# Antibody Fv design against a DUF3459 domain-containing protein from Lactobacillus delbrueckii

Target (residues unprefixed): KSTRCYGKCSIYSCNWRIYYFYKKLIALRHQERILTDGSFELLDTADAVMAYHRENAEDKWLVVCNLTGEEQEVFLPDKVKEVLLANGPVPEDLSAAVLPAYVAFLCRVKK

Starting Fv (heavy chain H:, light chain L:, each numbered sequentially): VH: EVQLLESGGGLVQPGGSLRLSCAASGFPFQLYKTSWVRQAPGKGLELVSDIDTYGDDVATYYSDSVKDRFTISRDDSKNTLYLQMNSLRAEDTAVYYCTVEQNGYISYWGQGTLVTVSS VL: DIQLTQSPSSLSASVGDRVTITCRASQSIDYDYGSYLHWYQQKPGKAPKLLIYRASNLKSGVPSRFSGSGSGTDFTLTISSLQPEDFATYYCQHYDDGPTTFGGGTKVEIK

In silico complex, binder last:
């Protein structure tokens, strides 16, 4: 049974959000060409946040991960079109967003 | 477009069995937690069972009212969710909905399939 | 498991009335990035549909007369000016890492 990440949650238990996200992302990668053949761009963010784009002629996808047990601010110009995968709530406005601990998501964005 | 199409409901005697299916299309089925939610005539919504897969791992849940009698499963290669219902009882009479969770809430509901358990 | 108690179980109101429905959780359902409390509308013979997610966020396409509020254990769905098409049963729902739970429902009848 899962638990909340605040309070008595161990850092290994709270990392479940990241593990869950990447297990799902790996499965999607086997079925979605943009994740295997699309171009890759690592975005310039703080070390605590990993963010990157995958892009082909039709689509542009964004992955964002807060790798820490603390809230992290993120400032990205992307406009979200559709959330495809998330282990928690996704900020509606990425230009000045706060990511809760260990939150990760994959979304389609405007090219 | 997203479609969830349930089948397999019908009239069955107490103690009998039924297998429900839910064919899904229009979204990456393997990414999302899926569930069976039922509603007895004139009553509220009740989670029956859910299943989520992530890599080689599978997590299932069963409500106490159906535990050991119902088995949830899914076949990601066929985009199909299943519910095997054994030892059916009158109180299992309900409309059974196939559901898909996205972003922490149920985003899609099927139209439901009626199961009637009566002698 | 989190238990959700809705009140009232039913109500009758006139077109144009302000209607308020409450949902009380057995323990706090606030997490690091919001409250995991959602509201659904179900019309007779139809599957439920999502109105409000994470307490206060209006689902796209839902009329603005619907709103949600609350935090902790106490949550409210409000219809600011009841319309004839709002005759329905309304359910609150909670999901976290555990099983989904529903409130008992509130039937709204229009006089």
């Amino acid at each position: 049974k899962s638990t909340r990440c605040y309070g008595k949650c161990s850092i290994y238990s709270c990392n479940w959000r990241i593990y869950y996200f990447y297990k799902k992302l790996i499965a999607l990668r086997h079925q979605e060409r943009i994740l295997t053949d699309g171009s890759f761009e690592l975005l310039d963010t703080a070390d605590a946040v990993m963010a990157y784009h995958r892009e082909n002629a039709e689509d542009k996808w964004l992955v964002v991960c807060n790798l820490t047990g603390e809230e992290q601010e993120v400032f990205l110009p992307d406009k979200v079109k559709e959330v495809l995968l998330a282990n928690g709530p996704v900020p509606e406005d990425l230009s000045a967003a706060v990511l809760p601990a260990y939150v990760a998501f994959l979304c389609r964005v405007k090219k | 477009e997203v479609q969830l199409l349930e089948s397999g409901g019908g009239l069955v005697q107490p103690g009998g069995s039924l297998r429900l299916s839910c064919a899904a299309s229009g979204f990456p089925f393997q990414l999302y937690k899926t569930s069976w939610v039922r509603q007895a005539p004139g009553k509220g919504l009740e989670l029956v069972s859910d299943i989520d897969t992530y890599g080689d791992d599978v997590a299932t849940y069963y409500s106490d009212s159906v535990k050991d009698r119902f088995t949830i499963s899914r076949d990601d290669s066929k985009n199909t969710l299943y519910l095997q219902m054994n030892s059916l009882r009158a109180e299992d009479t309900a409309v059974y909905y196939c559901t898909v969770e996205q972003n922490g809430y149920i985003s899609y509901w099927g139209q439901g399939t009626l199961v009637t358990v009566s002698s | 498991d989190i238990q959700l108690t809705q009140s009232p179980s039913s109500l009758s109101a006139s077109v144009g009335d302000r209607v308020t429905i409450t949902c009380r959780a057995s323990q706090s359902i606030d997490y690091d990035y919001g409250s995991y409390l959602h509201w659904y509308q179900q019309k007779p013979g139809k599957a439920p549909k999502l109105l409000i997610y994470r307490a206060s966020n209006l689902k796209s396409g839902v009329p603005s007369r619907f709103s949600g509020s609350g935090s902790g254990t106490d949550f409210t769905l409000t219809i600011s000016s009841l319309q004839p098409e709002d005759f329905a049963t309304y359910y609150c729902q909670h999901y976290d890492d555990g099983p989904t739970t529903f409130g008992g429902g509130t039937k709204v009848e229009i006089k």

All structures and binding outcomes here were predicted by computation, and none was measured.

## CDR-H1 and neighbouring loops

The first mutant combined H:P28F in CDR-H1 with H:G104F and H:Y105L in CDR-H3, and its predicted binding was stronger than that of the starting Fv. The proline had only grazed L28, whereas H:F28 lay against L28, E32, W61 and L84, a largely hydrophobic patch suited to an aromatic ring. H:F104 reached Y6 and N87, where glycine had made no lasting contact, and position H:105 stayed clear of the target. The Fv moved, and H:D57 lost its hydrogen bond to Y19. Either new ring could have helped. This mutant became the template, the running best on which further edits were made and judged.

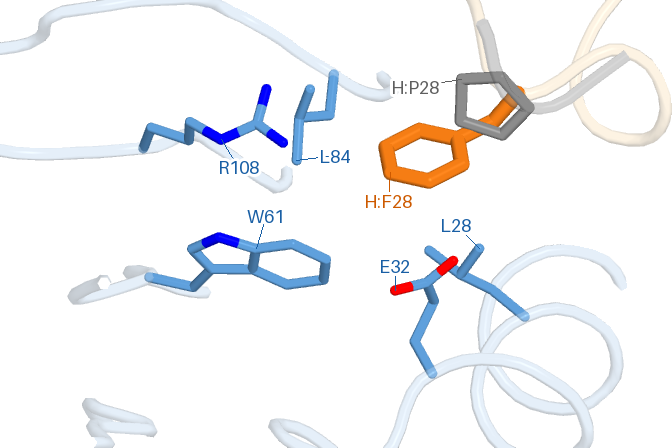
H:P28F beside L28, E32, W61, L84 and R108, with the old side chain gray, the new one orange and target residues blue. Each close-up shows one of several predicted models, with close polar atoms joined by dashes; some don't hold up in repeat predictions, and the text doesn't count them.

H:L31V left the modelled interaction about as strong as before. Leucine had touched K24, L28 and L85, while the shorter valine reached only L28 but kept the backbone hydrogen bond to K24. The Fv repositioned, losing hydrogen bonds from H:Q30 to K24 and from H:D52 to Y20. The contacts did not explain why these losses cost so little. The template kept leucine.

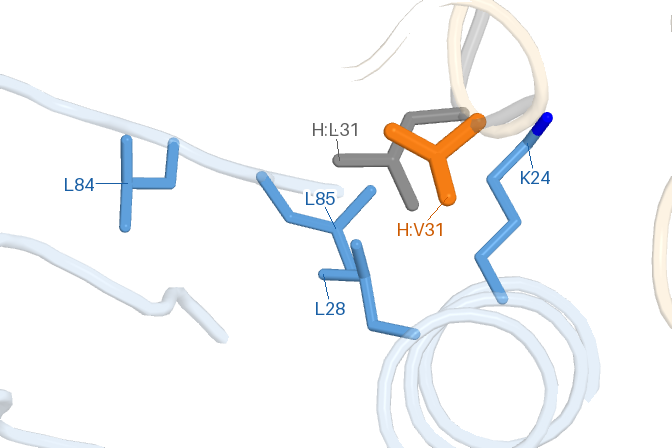
H:L31V with K24, L28, L84 and L85.

With H:F28W, H:D57Y and L:Y31E, predicted binding was much weaker. The Fv could not be placed reliably, so the new contacts were unknown. The edits had enlarged the ring beside W61, removed an acid that paired with K23 in the template, and replaced a CDR-L1 tyrosine resting on R4. Any of these might have been responsible, and none was kept.

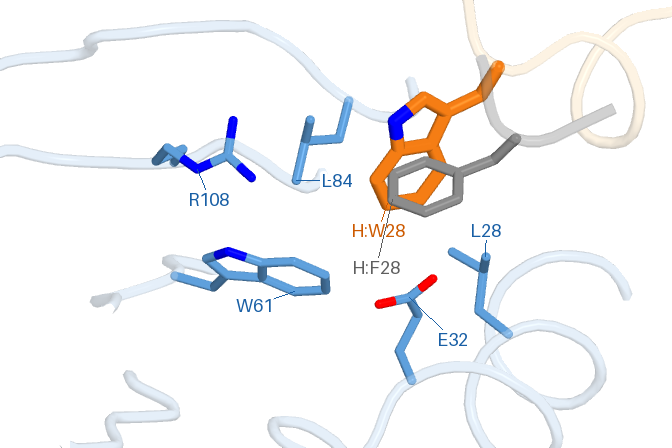
H:F28W near L28, E32, W61, L84 and R108.

The mutant carrying H:F28H, H:D52E, H:Y54R and H:F104L was expected to be a much weaker binder. It too lacked a dependable binding geometry and was dropped. In CDR-H2 of the template, H:D52 hydrogen-bonded to Y20 and formed a salt bridge with K24, while H:Y54 leaned on W16, Y20 and K24. Arginine next to that lysine, or a more polar ring at H:28, could have been unfavorable, but the four edits could not be separated.

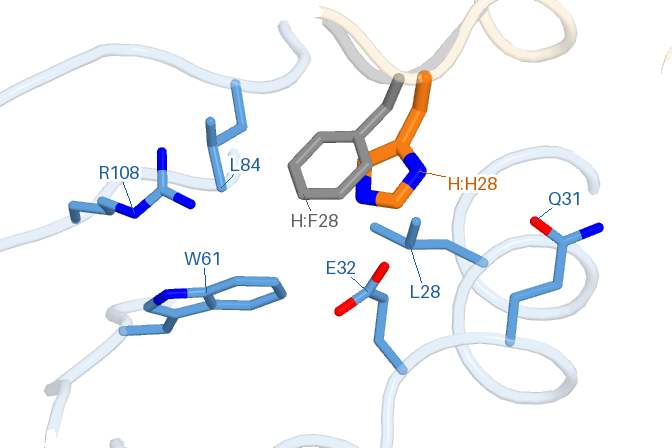
H:F28H, laid onto the template's pose, with L28, Q31, E32, W61, L84 and R108.

H:Q30V, in CDR-H1, made the modelled interaction much stronger. Glutamine had hydrogen-bonded to Q31. Valine gave up that bond, kept the backbone bond to K24 and nestled against A27, L28 and Q31 on the target helix. Elsewhere, H:L31 reached L84, H:Y54 reached Y19, and H:D57 regained its hydrogen bond to Y19. A compact nonpolar side chain probably fitted the alanine and leucine surface better than a flexible amide. This mutant became the template.

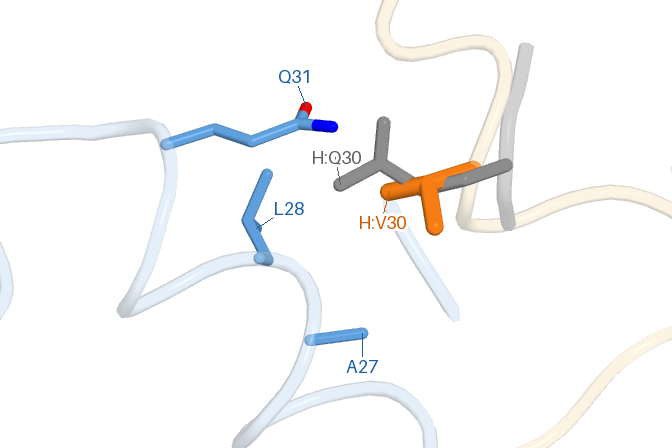
H:Q30V against A27, L28 and Q31.

## CDR-H2 and the surrounding contacts

Predicted binding was essentially unchanged by H:D50A. Neither aspartate nor alanine engaged the target from this CDR-H2 position, which probably explained the tolerance. The Fv settled differently and L:D32 gained a salt bridge with R17, to no net benefit. The edit was not retained.

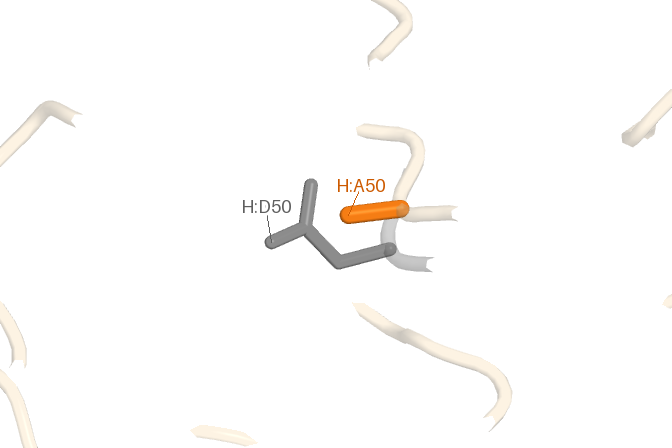
H:D50A, with no target residue close enough to be drawn.

The H:D57E mutant was expected to bind about as well as the template. Both acids hydrogen-bonded to Y19, and the longer glutamate also lay against that tyrosine as the complex rearranged. Either length seemed adequate here, and the template kept aspartate.

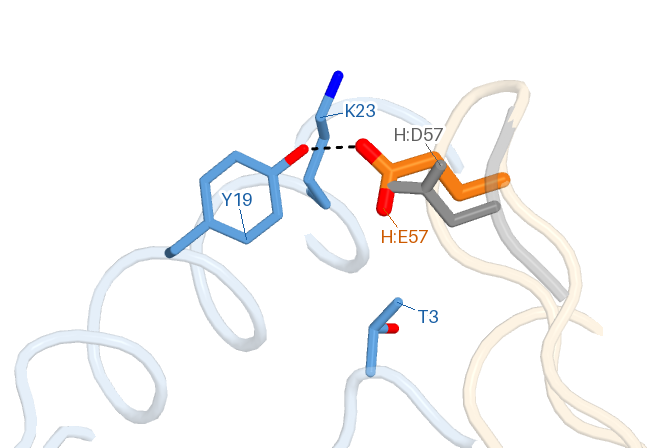
H:D57E near T3, Y19 and K23.

The modelled interaction got much weaker with three CDR-H1 edits, H:F28I, H:Y32S and H:K33L. Phenylalanine had spanned L28, E32, W61, L84 and R108, but isoleucine reached only L28. H:Y32 had rested on L84 and hydrogen-bonded to its backbone, whereas serine merely brushed K24. The Fv shifted and H:L31 lost its backbone bond to K24. New contacts from H:L33 to R4, and from L:D97 to S2 and R4, apparently did not make up for the reduced coverage around L84. The mutant was discarded.

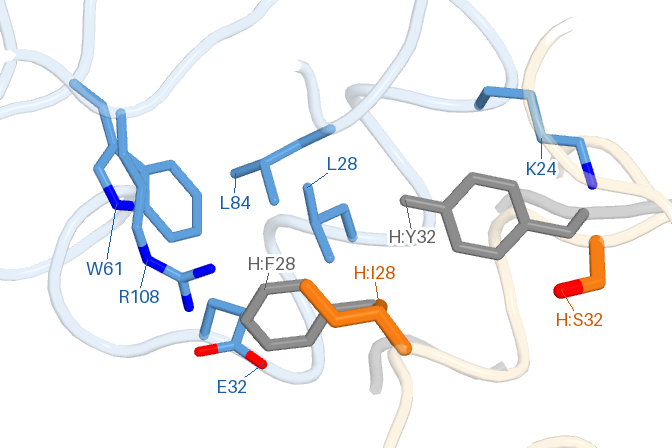
H:F28I and H:Y32S with K24, L28, E32, W61, L84 and R108.

Combining H:Y32G, H:Y54L and L:D97T gave weaker predicted binding. Glycine abandoned L84 and made a backbone hydrogen bond to K24. H:L54 touched Y20, K23 and K24 but missed W16 and Y19, which tyrosine had reached. In CDR-L3, L:T97 met W16, where aspartate had only skimmed the loop around G7. In the altered orientation, H:F104 also reached W16, while H:D52 lost Y20 and H:L31 lost its bond to K24. Removing the two tyrosines plausibly outweighed the gains, and the template stood.

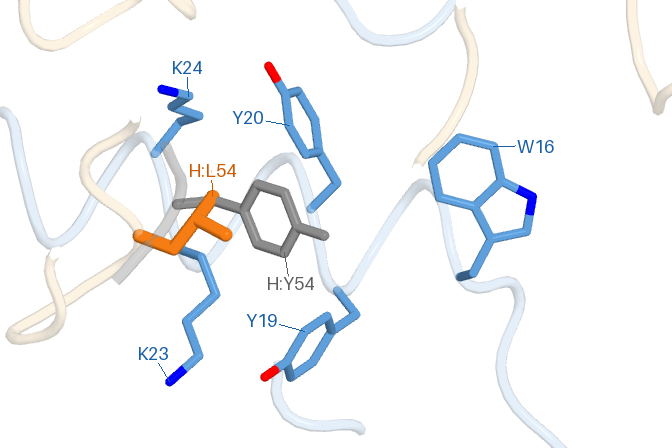
H:Y54L with W16, Y19, Y20, K23 and K24.

## CDR-L1 and the heavy-chain contact loops

L:Y36L, in CDR-L1, made no appreciable difference to the modelled interaction. Tyrosine had touched and hydrogen-bonded to Y6, while leucine had no persistent partner on the target. That contact therefore appeared dispensable. The edit was not carried forward.

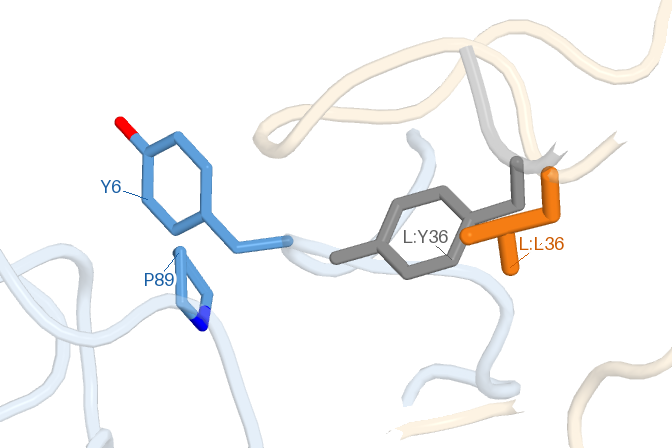
L:Y36L near Y6 and P89.

H:L31M produced what was expected to be a much weaker binder. Methionine still touched L28, L84 and L85, but lost both the side-chain contact and the backbone hydrogen bond with K24. Its longer, unbranched chain may have seated the loop poorly, given that the shorter valine had been tolerated in an earlier template. The contacts alone did not account for so large a drop. Leucine stayed.

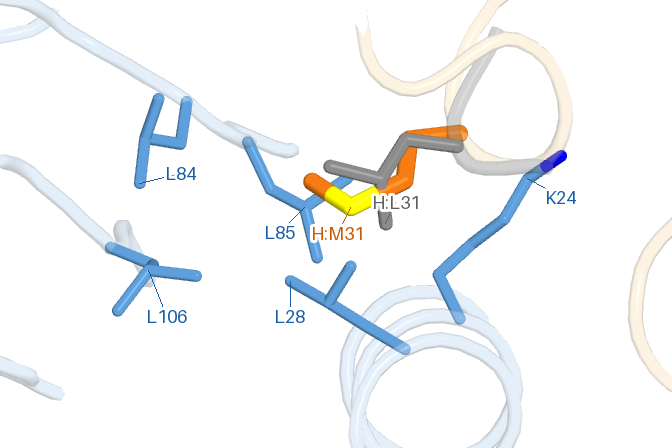
H:L31M among K24, L28, L84, L85 and L106.

For H:L31W with H:F104M and L:Y36L, predicted binding was much weaker, and no trustworthy complex emerged. Tryptophan may have been too large for the space that leucine filled between K24, L28, L84 and L85. Losing the H:F104 ring beside Y6 and G7 might also have mattered, whereas L:Y36L had been neutral alone. The edits were rejected.

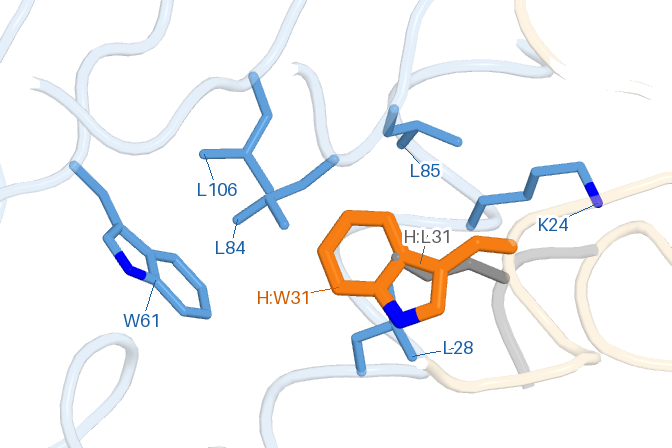
H:L31W with K24, L28, W61, L84, L85 and L106.

The modelled interaction got weaker with H:Y54E alone. Tyrosine had covered W16, Y19, Y20 and K24, while glutamate engaged only K23, forming a salt bridge. As the Fv moved, L:Y33 picked up R17, G88 and the A101 backbone, but H:Y32 lost its packing with L84 and H:D57 its bond to Y19. An exposed ion pair seemed a poor substitute for a ring on this aromatic helix face, so tyrosine was retained.

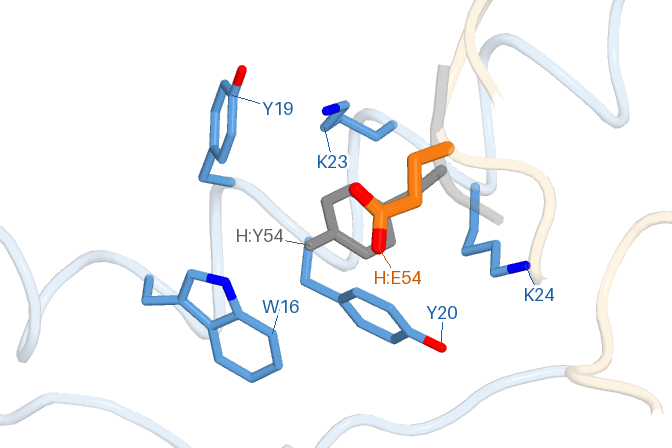
H:Y54E beside W16, Y19, Y20, K23 and K24.

Together, H:F28W, H:Y32F, H:D57P and L:D30L made predicted binding much weaker. The position of the Fv was too uncertain to read contacts from. The edits had enlarged the H:28 ring and removed the groups that hydrogen-bonded to the L84 backbone and Y19, while L:D30 had no stable contact to lose. Both H:F28W mutants had behaved this way, but both also changed H:57, so the cause remained open. The template was unchanged.

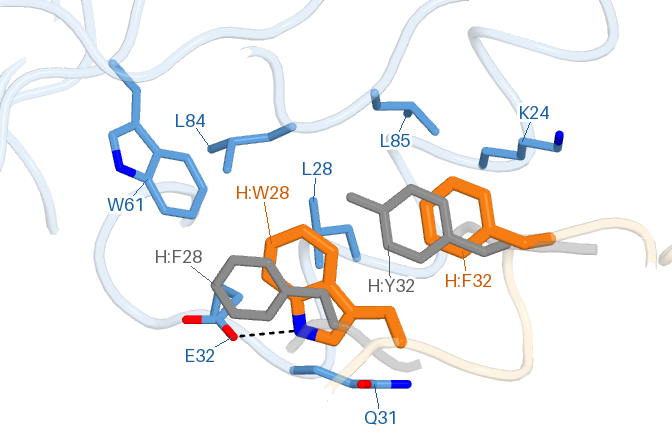
H:F28W and H:Y32F with K24, L28, Q31, E32, W61, L84 and L85.

## The target helix and strand residues

The mutant with H:T53S, H:G55Y, H:D57E and H:I106P was expected to be a stronger binder. In CDR-H2, H:G55 had hardly reached K23, whereas tyrosine stretched along K23, I26, A27 and H30. H:E57 kept the Y19 hydrogen bond, lay against that residue and formed a salt bridge with K23, as H:D56 now did too. H:S53 preserved the backbone bond to K24, and position H:106 in CDR-H3 remained off the target.

The Fv shifted, and H:Q102 took over the L84 backbone bond from H:Y32 while also touching L85. H:Y32 came away from L84, and H:L31 lost its backbone bond to K24. Since H:D57E had been neutral alone, the added helix coverage by H:Y55 was a plausible contributor, though it was never isolated. All four edits entered the template.

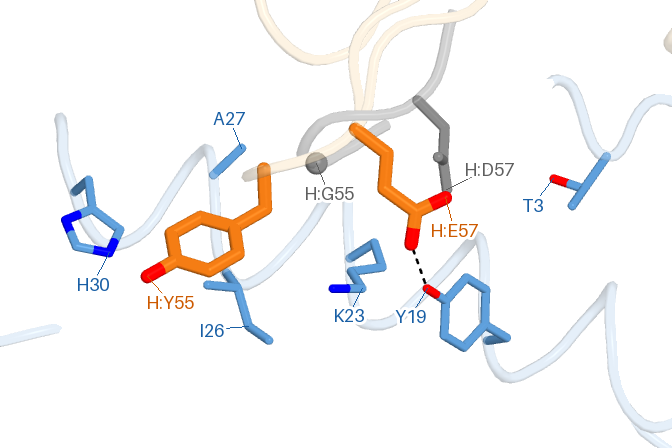
H:G55Y and H:D57E with T3, Y19, K23, I26, A27 and H30.

Three reversions, H:F28P, H:Y55G and H:E57D, were combined with H:Y32S, and the modelled interaction got much weaker. Proline left the patch around W61 uncovered, and glycine traded the tyrosine's helix contacts for a backbone hydrogen bond with K23. H:D57 still bonded to Y19 and K23, and H:S32 only grazed K24, as tyrosine had. With the Fv displaced, H:Y54 lost W16, H:D52 its packing with Y20, and H:D56 its salt bridge. The missing rings at H:28 and H:55 were the likeliest causes, and the mutant was set aside.

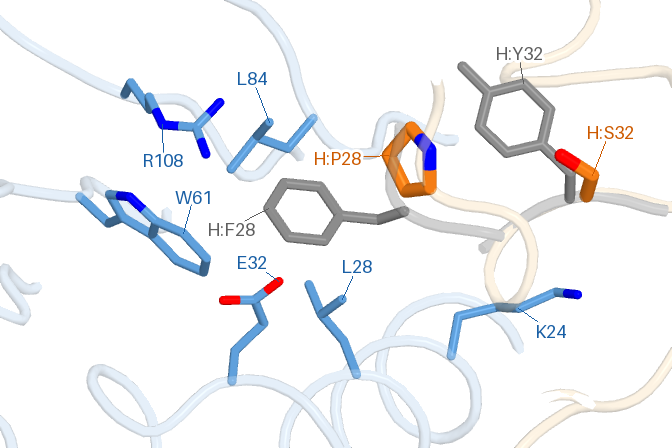
H:F28P and H:Y32S near K24, L28, E32, W61, L84 and R108.

Predicted binding was much weaker with H:L31F, H:K33M, H:S53T and H:F104S. H:F31 kept the leucine's partners and added L106, H:M33 newly touched R4, and H:T53 held the backbone bond to K24. H:F104 had covered A86 through P89, while serine touched only A86 and G88, hydrogen-bonding to their backbones. H:V30 lost A27 and Q31, and H:F28 lost R108. Extra bulk at H:31 may have pushed its neighbours off the helix and nearby strand, though the smaller H:104 could also have contributed. These edits were not kept.

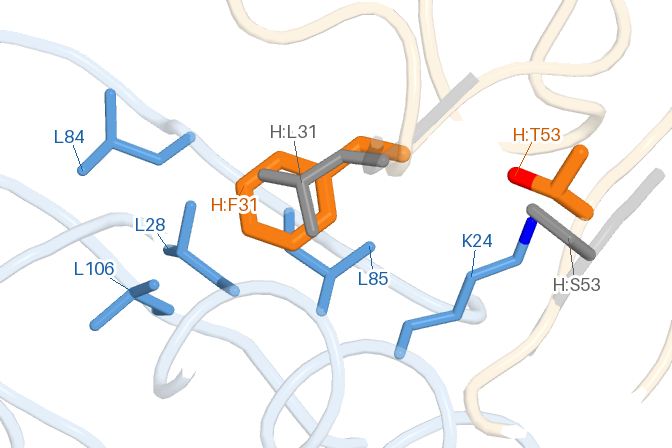
H:L31F and H:S53T with K24, L28, L84, L85 and L106.

## The overall interface

The best design carried H:P28F, H:Q30V, H:T53S, H:G55Y, H:D57E, H:G104F, H:Y105L and H:I106P. It had a confidently modelled interface and was expected to be a much stronger binder than the starting Fv.

Final Fv: VH: EVQLLESGGGLVQPGGSLRLSCAASGFFFVLYKTSWVRQAPGKGLELVSDIDSYYDEVATYYSDSVKDRFTISRDDSKNTLYLQMNSLRAEDTAVYYCTVEQNFLPSYWGQGTLVTVSS VL: DIQLTQSPSSLSASVGDRVTITCRASQSIDYDYGSYLHWYQQKPGKAPKLLIYRASNLKSGVPSRFSGSGSGTDFTLTISSLQPEDFATYYCQHYDDGPTTFGGGTKVEIK

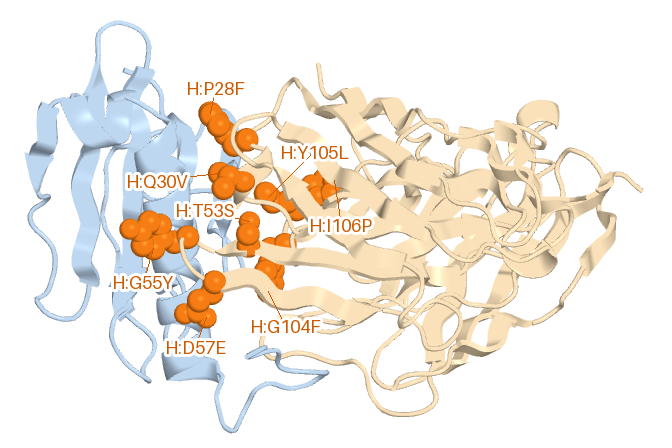
The whole final complex, with the target pale blue, the binder pale orange and the side chains that differ from the start as orange spheres.

The predictions favored nonpolar coverage of the target helix and neighbouring strands. The clearest evidence, from single edits, supported compact valine at H:30 against A27 and L28, leucine at H:31 between L28, L84 and L85, and tyrosine at H:54 against W16 and Y20. Combined edits pointed to phenylalanine at H:28 beside W61, tyrosine at H:55 along K23 to H30, and phenylalanine at H:104 over A86 to P89.

The favored design also matched the target's basic residues with acids: H:D52 at K24, H:D56 and H:E57 at K23, and L:D32 at R17. L:Y33 bridged R17 and the loops around P89 and P100, though it was never varied.

The predictions disfavored methionine at H:31 and glutamate at H:54. Mutants with aromatic residues at H:31, or with any replacement for H:F28, also had much weaker predicted binding, although always alongside other edits. H:D50 and L:Y36 could each be replaced with little predicted effect. An extra hydrogen bond or salt bridge was generally a poor exchange for a well-fitted hydrophobic surface.